Antibody mutations against a Gossypium leucine-rich repeat protein

The target is a leucine-rich repeat-containing N-terminal plant-type domain-containing protein from Gossypium, possibly a single domain of it.

Target sequence: MSLSGFLPPHIGNLSFLTWLNMKNNNFHGPLPAQLANLHRVKYIQLSFNGFYGEIPSWFGSFPKLKYLSLSHNNFTGEIPSNMFEGIPRLQVLYLAKDGLSGKIPMSLFECKELQDIDLAGNKLEGILPKK

Starting antibody Fv, numbered sequentially along its heavy (H:) and light (L:) chains: VH: QVQLVQSGAEVKKPGASVKVSCKASGYTFTNYLIHWVRQAPGQGLEWMGTINPNNGNTNYAQKFQGRVSMTRDTSTSTVYMELSSLRYEDTAVYYCARHGIQTYGGIELSEELTLDYWGQGTLVTVSS VL: QSVLTQPASVSGSPGQSITISCTGTSSEVALFLGPSWYQQHPGKAPKLMIYEDSQRPSGVSSRFSGSKSGNTASLTISGLQAEDEADYYCFSFNHKLGWVFGGGTKLTVL

Every structure and binding outcome here is predicted by computation rather than measured.

Candidate 1. L:p.Ser27Asp leaves predicted binding about level with the starting baseline. In CDR-L1, the serine only brushes target Gln115, and the aspartate finds no steady partner, which suggests that this peripheral position contributes little. Elsewhere, H:Glu111 gains a backbone hydrogen bond to target Thr18. The baseline is unchanged.

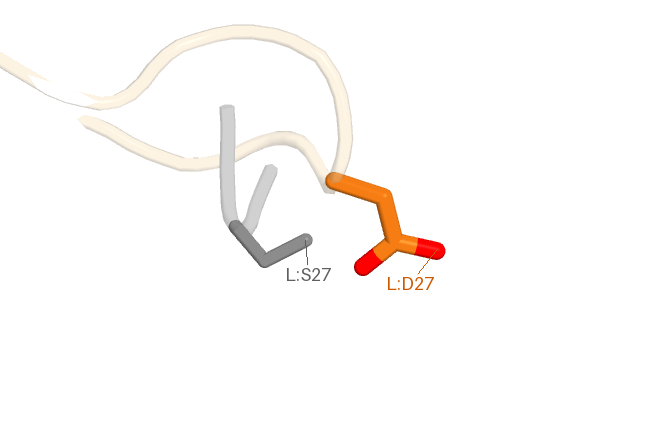
L:p.Ser27Asp, with the old binder laid onto the new pose, the old side chain gray and the new orange; target residues, blue in these close-ups, are too distant to appear. Only one of the repeated predictions is pictured each time, with dashes for its possible hydrogen bonds; a bond that most other predictions lack is treated as absent in the text.

Candidate 2. H:p.Glu108Thr is predicted to diminish binding sharply. This CDR-H3 glutamate hydrogen-bonds to target Trp19 and Asn21, and also packs against Asn21 and pairs with its backbone. Threonine is shorter and uncharged, so it may be unable to reach the same partners. The mutant has no reliable pose, however, leaving its contacts uncertain. Glutamate stays.

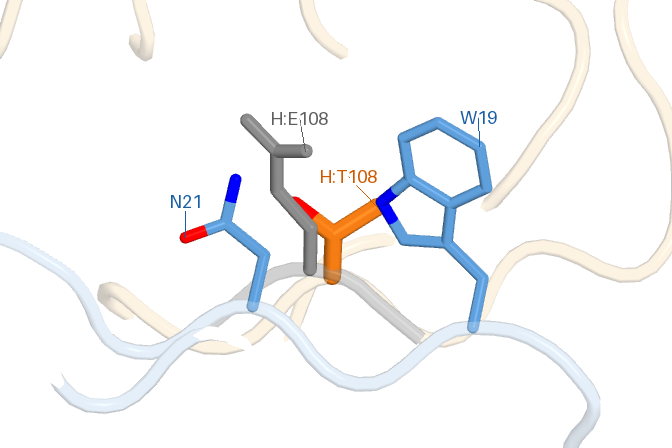
H:p.Glu108Thr, shown with target Trp19 and Asn21.

Candidate 3. With L:p.His95Ala, computed binding goes down. The CDR-L3 histidine lies against target Tyr67, Val92 and Tyr94 and hydrogen-bonds to Asp116, whereas alanine keeps only the Tyr67 contact. The site appears to suit a ring that offers both a flat packing face and polar nitrogens. Histidine is retained.

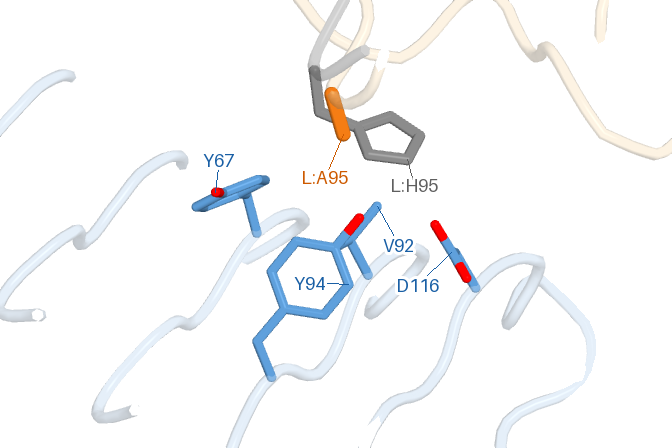
L:p.His95Ala, with target Tyr67, Val92, Tyr94 and Asp116.

Candidate 4. H:p.Ser110Lys scores far below the baseline. Like serine, lysine at this CDR-H3 position makes backbone hydrogen bonds with target Thr18 and Trp19 and packs on Trp19. Its neighbors change, though: H:Ile101 and L:Trp99 both lose contact with Trp19. The longer side chain probably crowds this cluster, and a new salt bridge from H:Glu112 to target Lys42 does not compensate. The mutation is dropped.

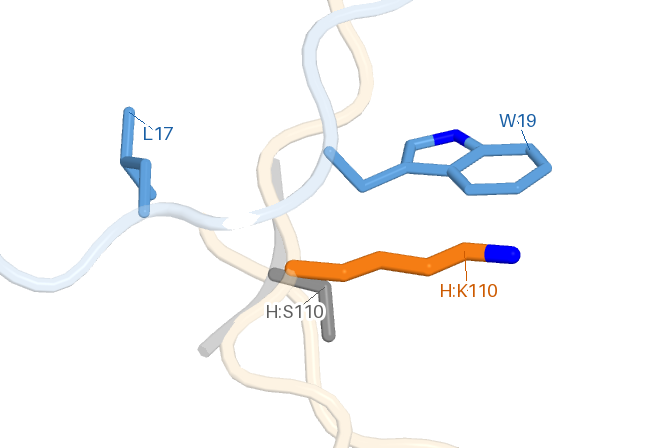
H:p.Ser110Lys, beside target Leu17 and Trp19.

Candidate 5. Predicted affinity falls with H:p.Gly105Ile. The CDR-H3 glycine merely grazes target Leu3, while isoleucine packs against both Met1 and Leu3. These added hydrophobic contacts do not explain the decline. One possibility is that the loop needs a backbone shape that glycine adopts more easily than a branched residue. Glycine remains.

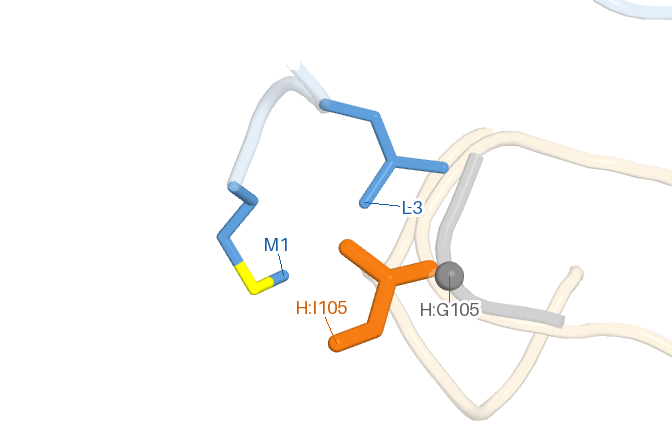
H:p.Gly105Ile, with target Met1 and Leu3.

Candidate 6. H:p.Leu109Ile is predicted to boost binding. Both side chains pack on target Leu17, so the contacts alone do not account for the gain. Isoleucine branches closer to the backbone and tends to favor extended conformations, which may suit a stretch of CDR-H3 whose neighboring residues pair with a target strand. This candidate becomes the baseline.

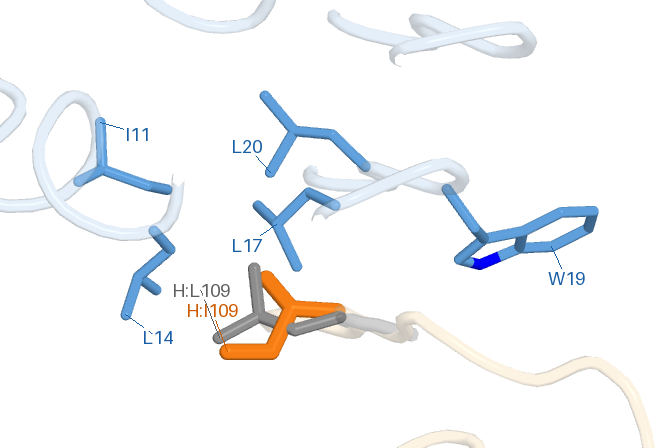
H:p.Leu109Ile, among target Ile11, Leu14, Leu17, Trp19 and Leu20.

Candidate 7. L:p.Phe32Glu is disfavored by the calculation. In the current baseline, this CDR-L1 phenylalanine makes only glancing contact with target Lys66 and Gln91. Glutamate forms a backbone hydrogen bond to Lys66, but no salt bridge. The cause of the loss is unclear, although the aromatic ring may help shape its own loop. Phenylalanine is kept.

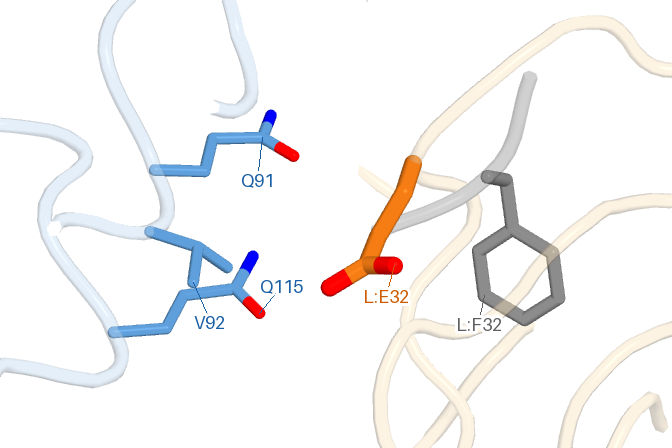
L:p.Phe32Glu, near target Gln91, Val92 and Gln115.

Candidate 8. H:p.Ile109Val makes little difference to computed binding. Valine still packs on target Leu17, while across the interface L:His95 loses its hydrogen bond and packing with target Tyr94. Valine shares isoleucine's branching next to the backbone, so that shape may matter more here than one additional carbon. The baseline keeps isoleucine.

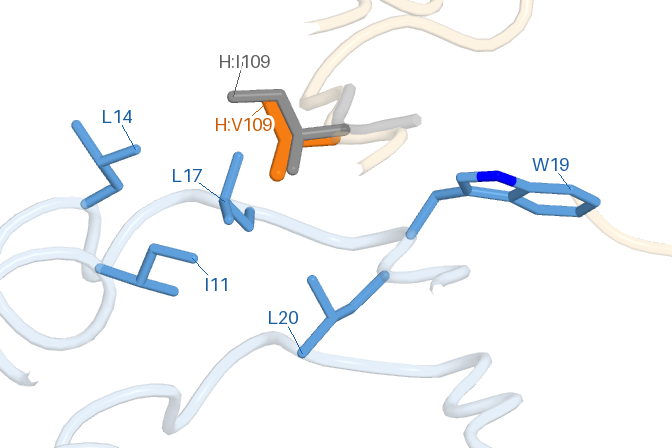
H:p.Ile109Val, among target Ile11, Leu14, Leu17, Trp19 and Leu20.

Candidate 9. H:p.Ser110Phe scores below the baseline. The backbone bonds to target Thr18 and Trp19 persist, as does packing on Trp19, and H:Ile109 gains contact with target Leu14. However, H:Ile101 and H:Leu113 come away from Trp19, and L:His95 loses its hydrogen bond to target Tyr94. Since lysine and phenylalanine both disturb the packing around Trp19, bulk is the likely shared problem. Serine stays.

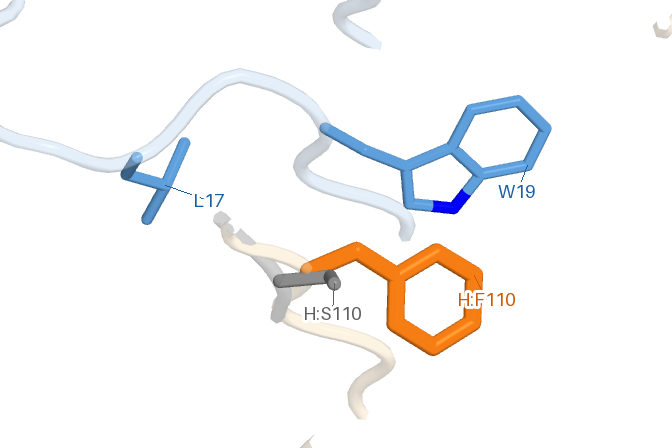
H:p.Ser110Phe, beside target Leu17 and Trp19.

Candidate 10. For L:p.Leu31Gln, predicted affinity falls. The CDR-L1 leucine packs on target Gln91, and glutamine keeps that contact while adding a hydrogen bond. A polar group must shed water to make such a bond, so the gain may not repay the loss of a hydrophobic side chain. The mutation is not carried forward.

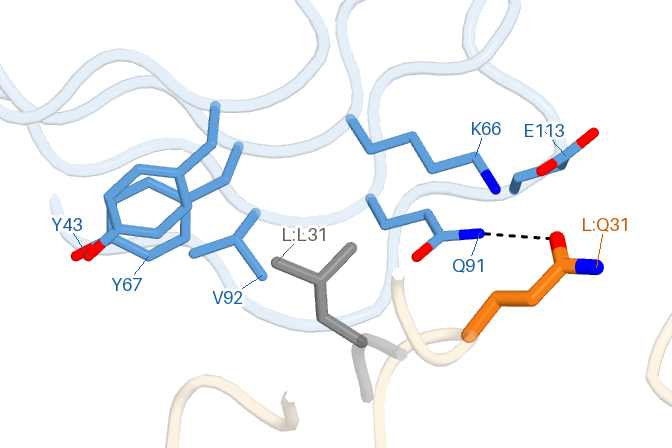
L:p.Leu31Gln, with nearby target residues including Lys66, Tyr67, Gln91 and Val92.

Candidate 11. Computed binding goes down with H:p.Ile107Tyr. The CDR-H3 isoleucine rests on target Met22 and Phe27, and tyrosine extends this hydrophobic contact to Leu3, Pro8 and Ile11. Meanwhile, H:Gly106 loses its backbone hydrogen bond to target Asn25, and L:His95 its hydrogen bond to target Tyr94. The larger ring may fit only by shifting the loop. Isoleucine is retained.

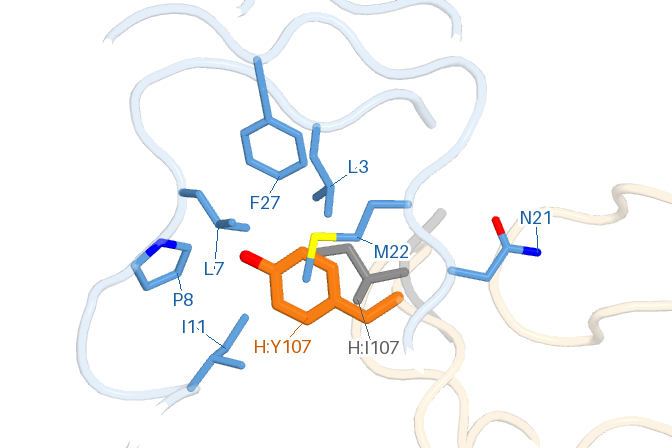
H:p.Ile107Tyr, with target residues including Leu3, Pro8, Ile11, Met22 and Phe27.

Candidate 12. H:p.His99Gly is favored by the calculation. Neither residue at this position near the base of CDR-H3 touches the target steadily. Elsewhere, L:Leu31 gains packing on target Val92, while H:Glu108 loses its hydrogen bond to target Trp19 and its packing on Asn21. These changes offer no clear explanation, but removing the ring may let the loop settle more comfortably. The new baseline carries both H:Gly99 and H:Ile109.

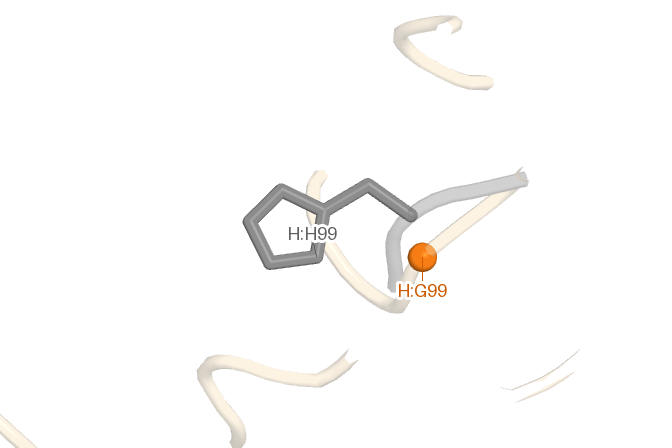
H:p.His99Gly, with no target residue near enough to be drawn.

Candidate 13. Predicted affinity rises with H:p.Gly100Ser. Neither glycine nor serine makes a lasting target contact from this CDR-H3 position, so the effect is presumably indirect. Serine restricts the backbone more than glycine and might steady the loop next to H:Gly99. The mutation joins the baseline.

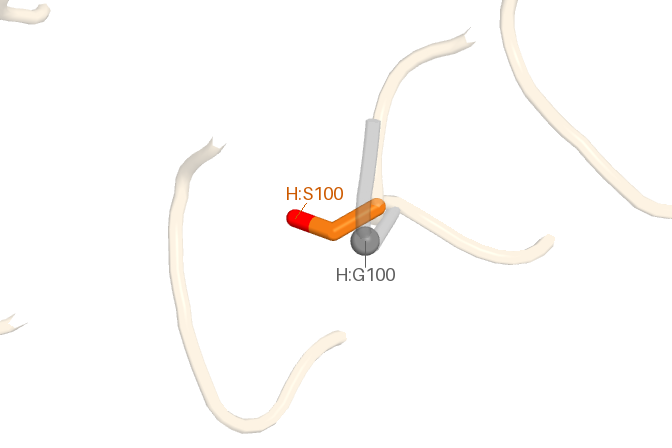
H:p.Gly100Ser, with no target residue close enough to appear.

Candidate 14. H:p.Glu111Gln scores about the same as the baseline. Both residues pack on target Phe16 and make a backbone hydrogen bond to Thr18. The negative charge therefore seems dispensable at this CDR-H3 position, where a neutral side chain of similar shape does the same job. The baseline keeps glutamate.

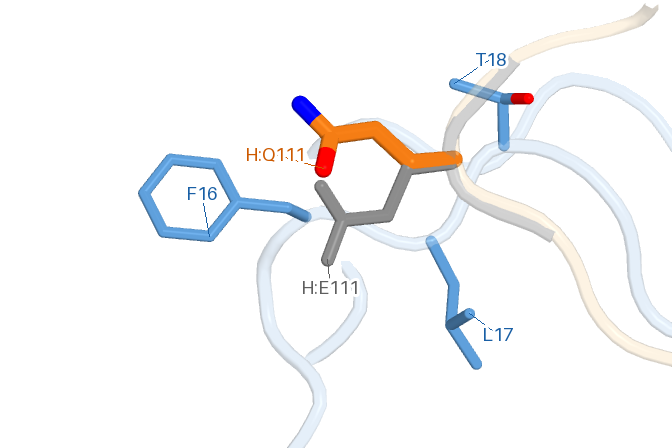
H:p.Glu111Gln, with target Phe16, Leu17 and Thr18.

The best design is candidate 13, which carries H:p.His99Gly + H:p.Gly100Ser + H:p.Leu109Ile. Its computed binding is far above that of the starting antibody, and its interface is predicted with confidence.

Final sequence: VH: QVQLVQSGAEVKKPGASVKVSCKASGYTFTNYLIHWVRQAPGQGLEWMGTINPNNGNTNYAQKFQGRVSMTRDTSTSTVYMELSSLRYEDTAVYYCARGSIQTYGGIEISEELTLDYWGQGTLVTVSS VL: QSVLTQPASVSGSPGQSITISCTGTSSEVALFLGPSWYQQHPGKAPKLMIYEDSQRPSGVSSRFSGSKSGNTASLTISGLQAEDEADYYCFSFNHKLGWVFGGGTKLTVL

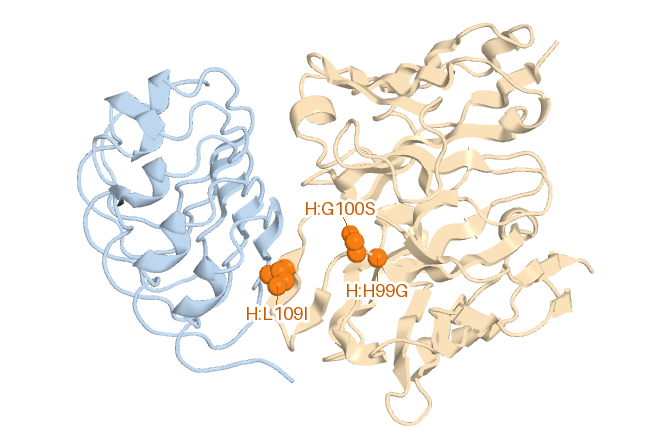
The whole final complex, with the target pale blue, the binder pale orange and the side chains that differ from the start as orange spheres.

Against this target, the predictions favor a CDR-H3 that pairs its backbone with target Thr18, Trp19 and Asn21. That stretch does best with an aliphatic H:Ile107 on target Leu3, Met22 and Phe27, a long, polar H:Glu108 at Asn21, isoleucine or valine at H:109 on Leu17, and a small H:Ser110. Glutamate or glutamine serves at H:111, against target Phe16. Away from the contacts, H:Gly99 followed by H:Ser100 is preferred.

Target Trp19 is the hub of the modelled interface, surrounded by the hydrophobic H:Ile101, H:Leu113, L:Leu33, L:Phe93 and L:Trp99. The light chain adds L:His95 against target Tyr67, Val92 and Asp116, and the nonpolar L:Leu31 against Lys66 and Gln91. Salt bridges join L:Lys96 to target Asp116 and L:Glu52 to target Lys42, though neither binder residue is tested by mutation.

The calculations argue against bulk at H:110, isoleucine at H:105, tyrosine at H:107, threonine at H:108, alanine at L:95, and the polar replacements tried at L:31 and L:32. Extra contacts alone do not ensure better predicted binding here, and the favored mutations appear to refine the shape of CDR-H3 while preserving its backbone pairing with the target.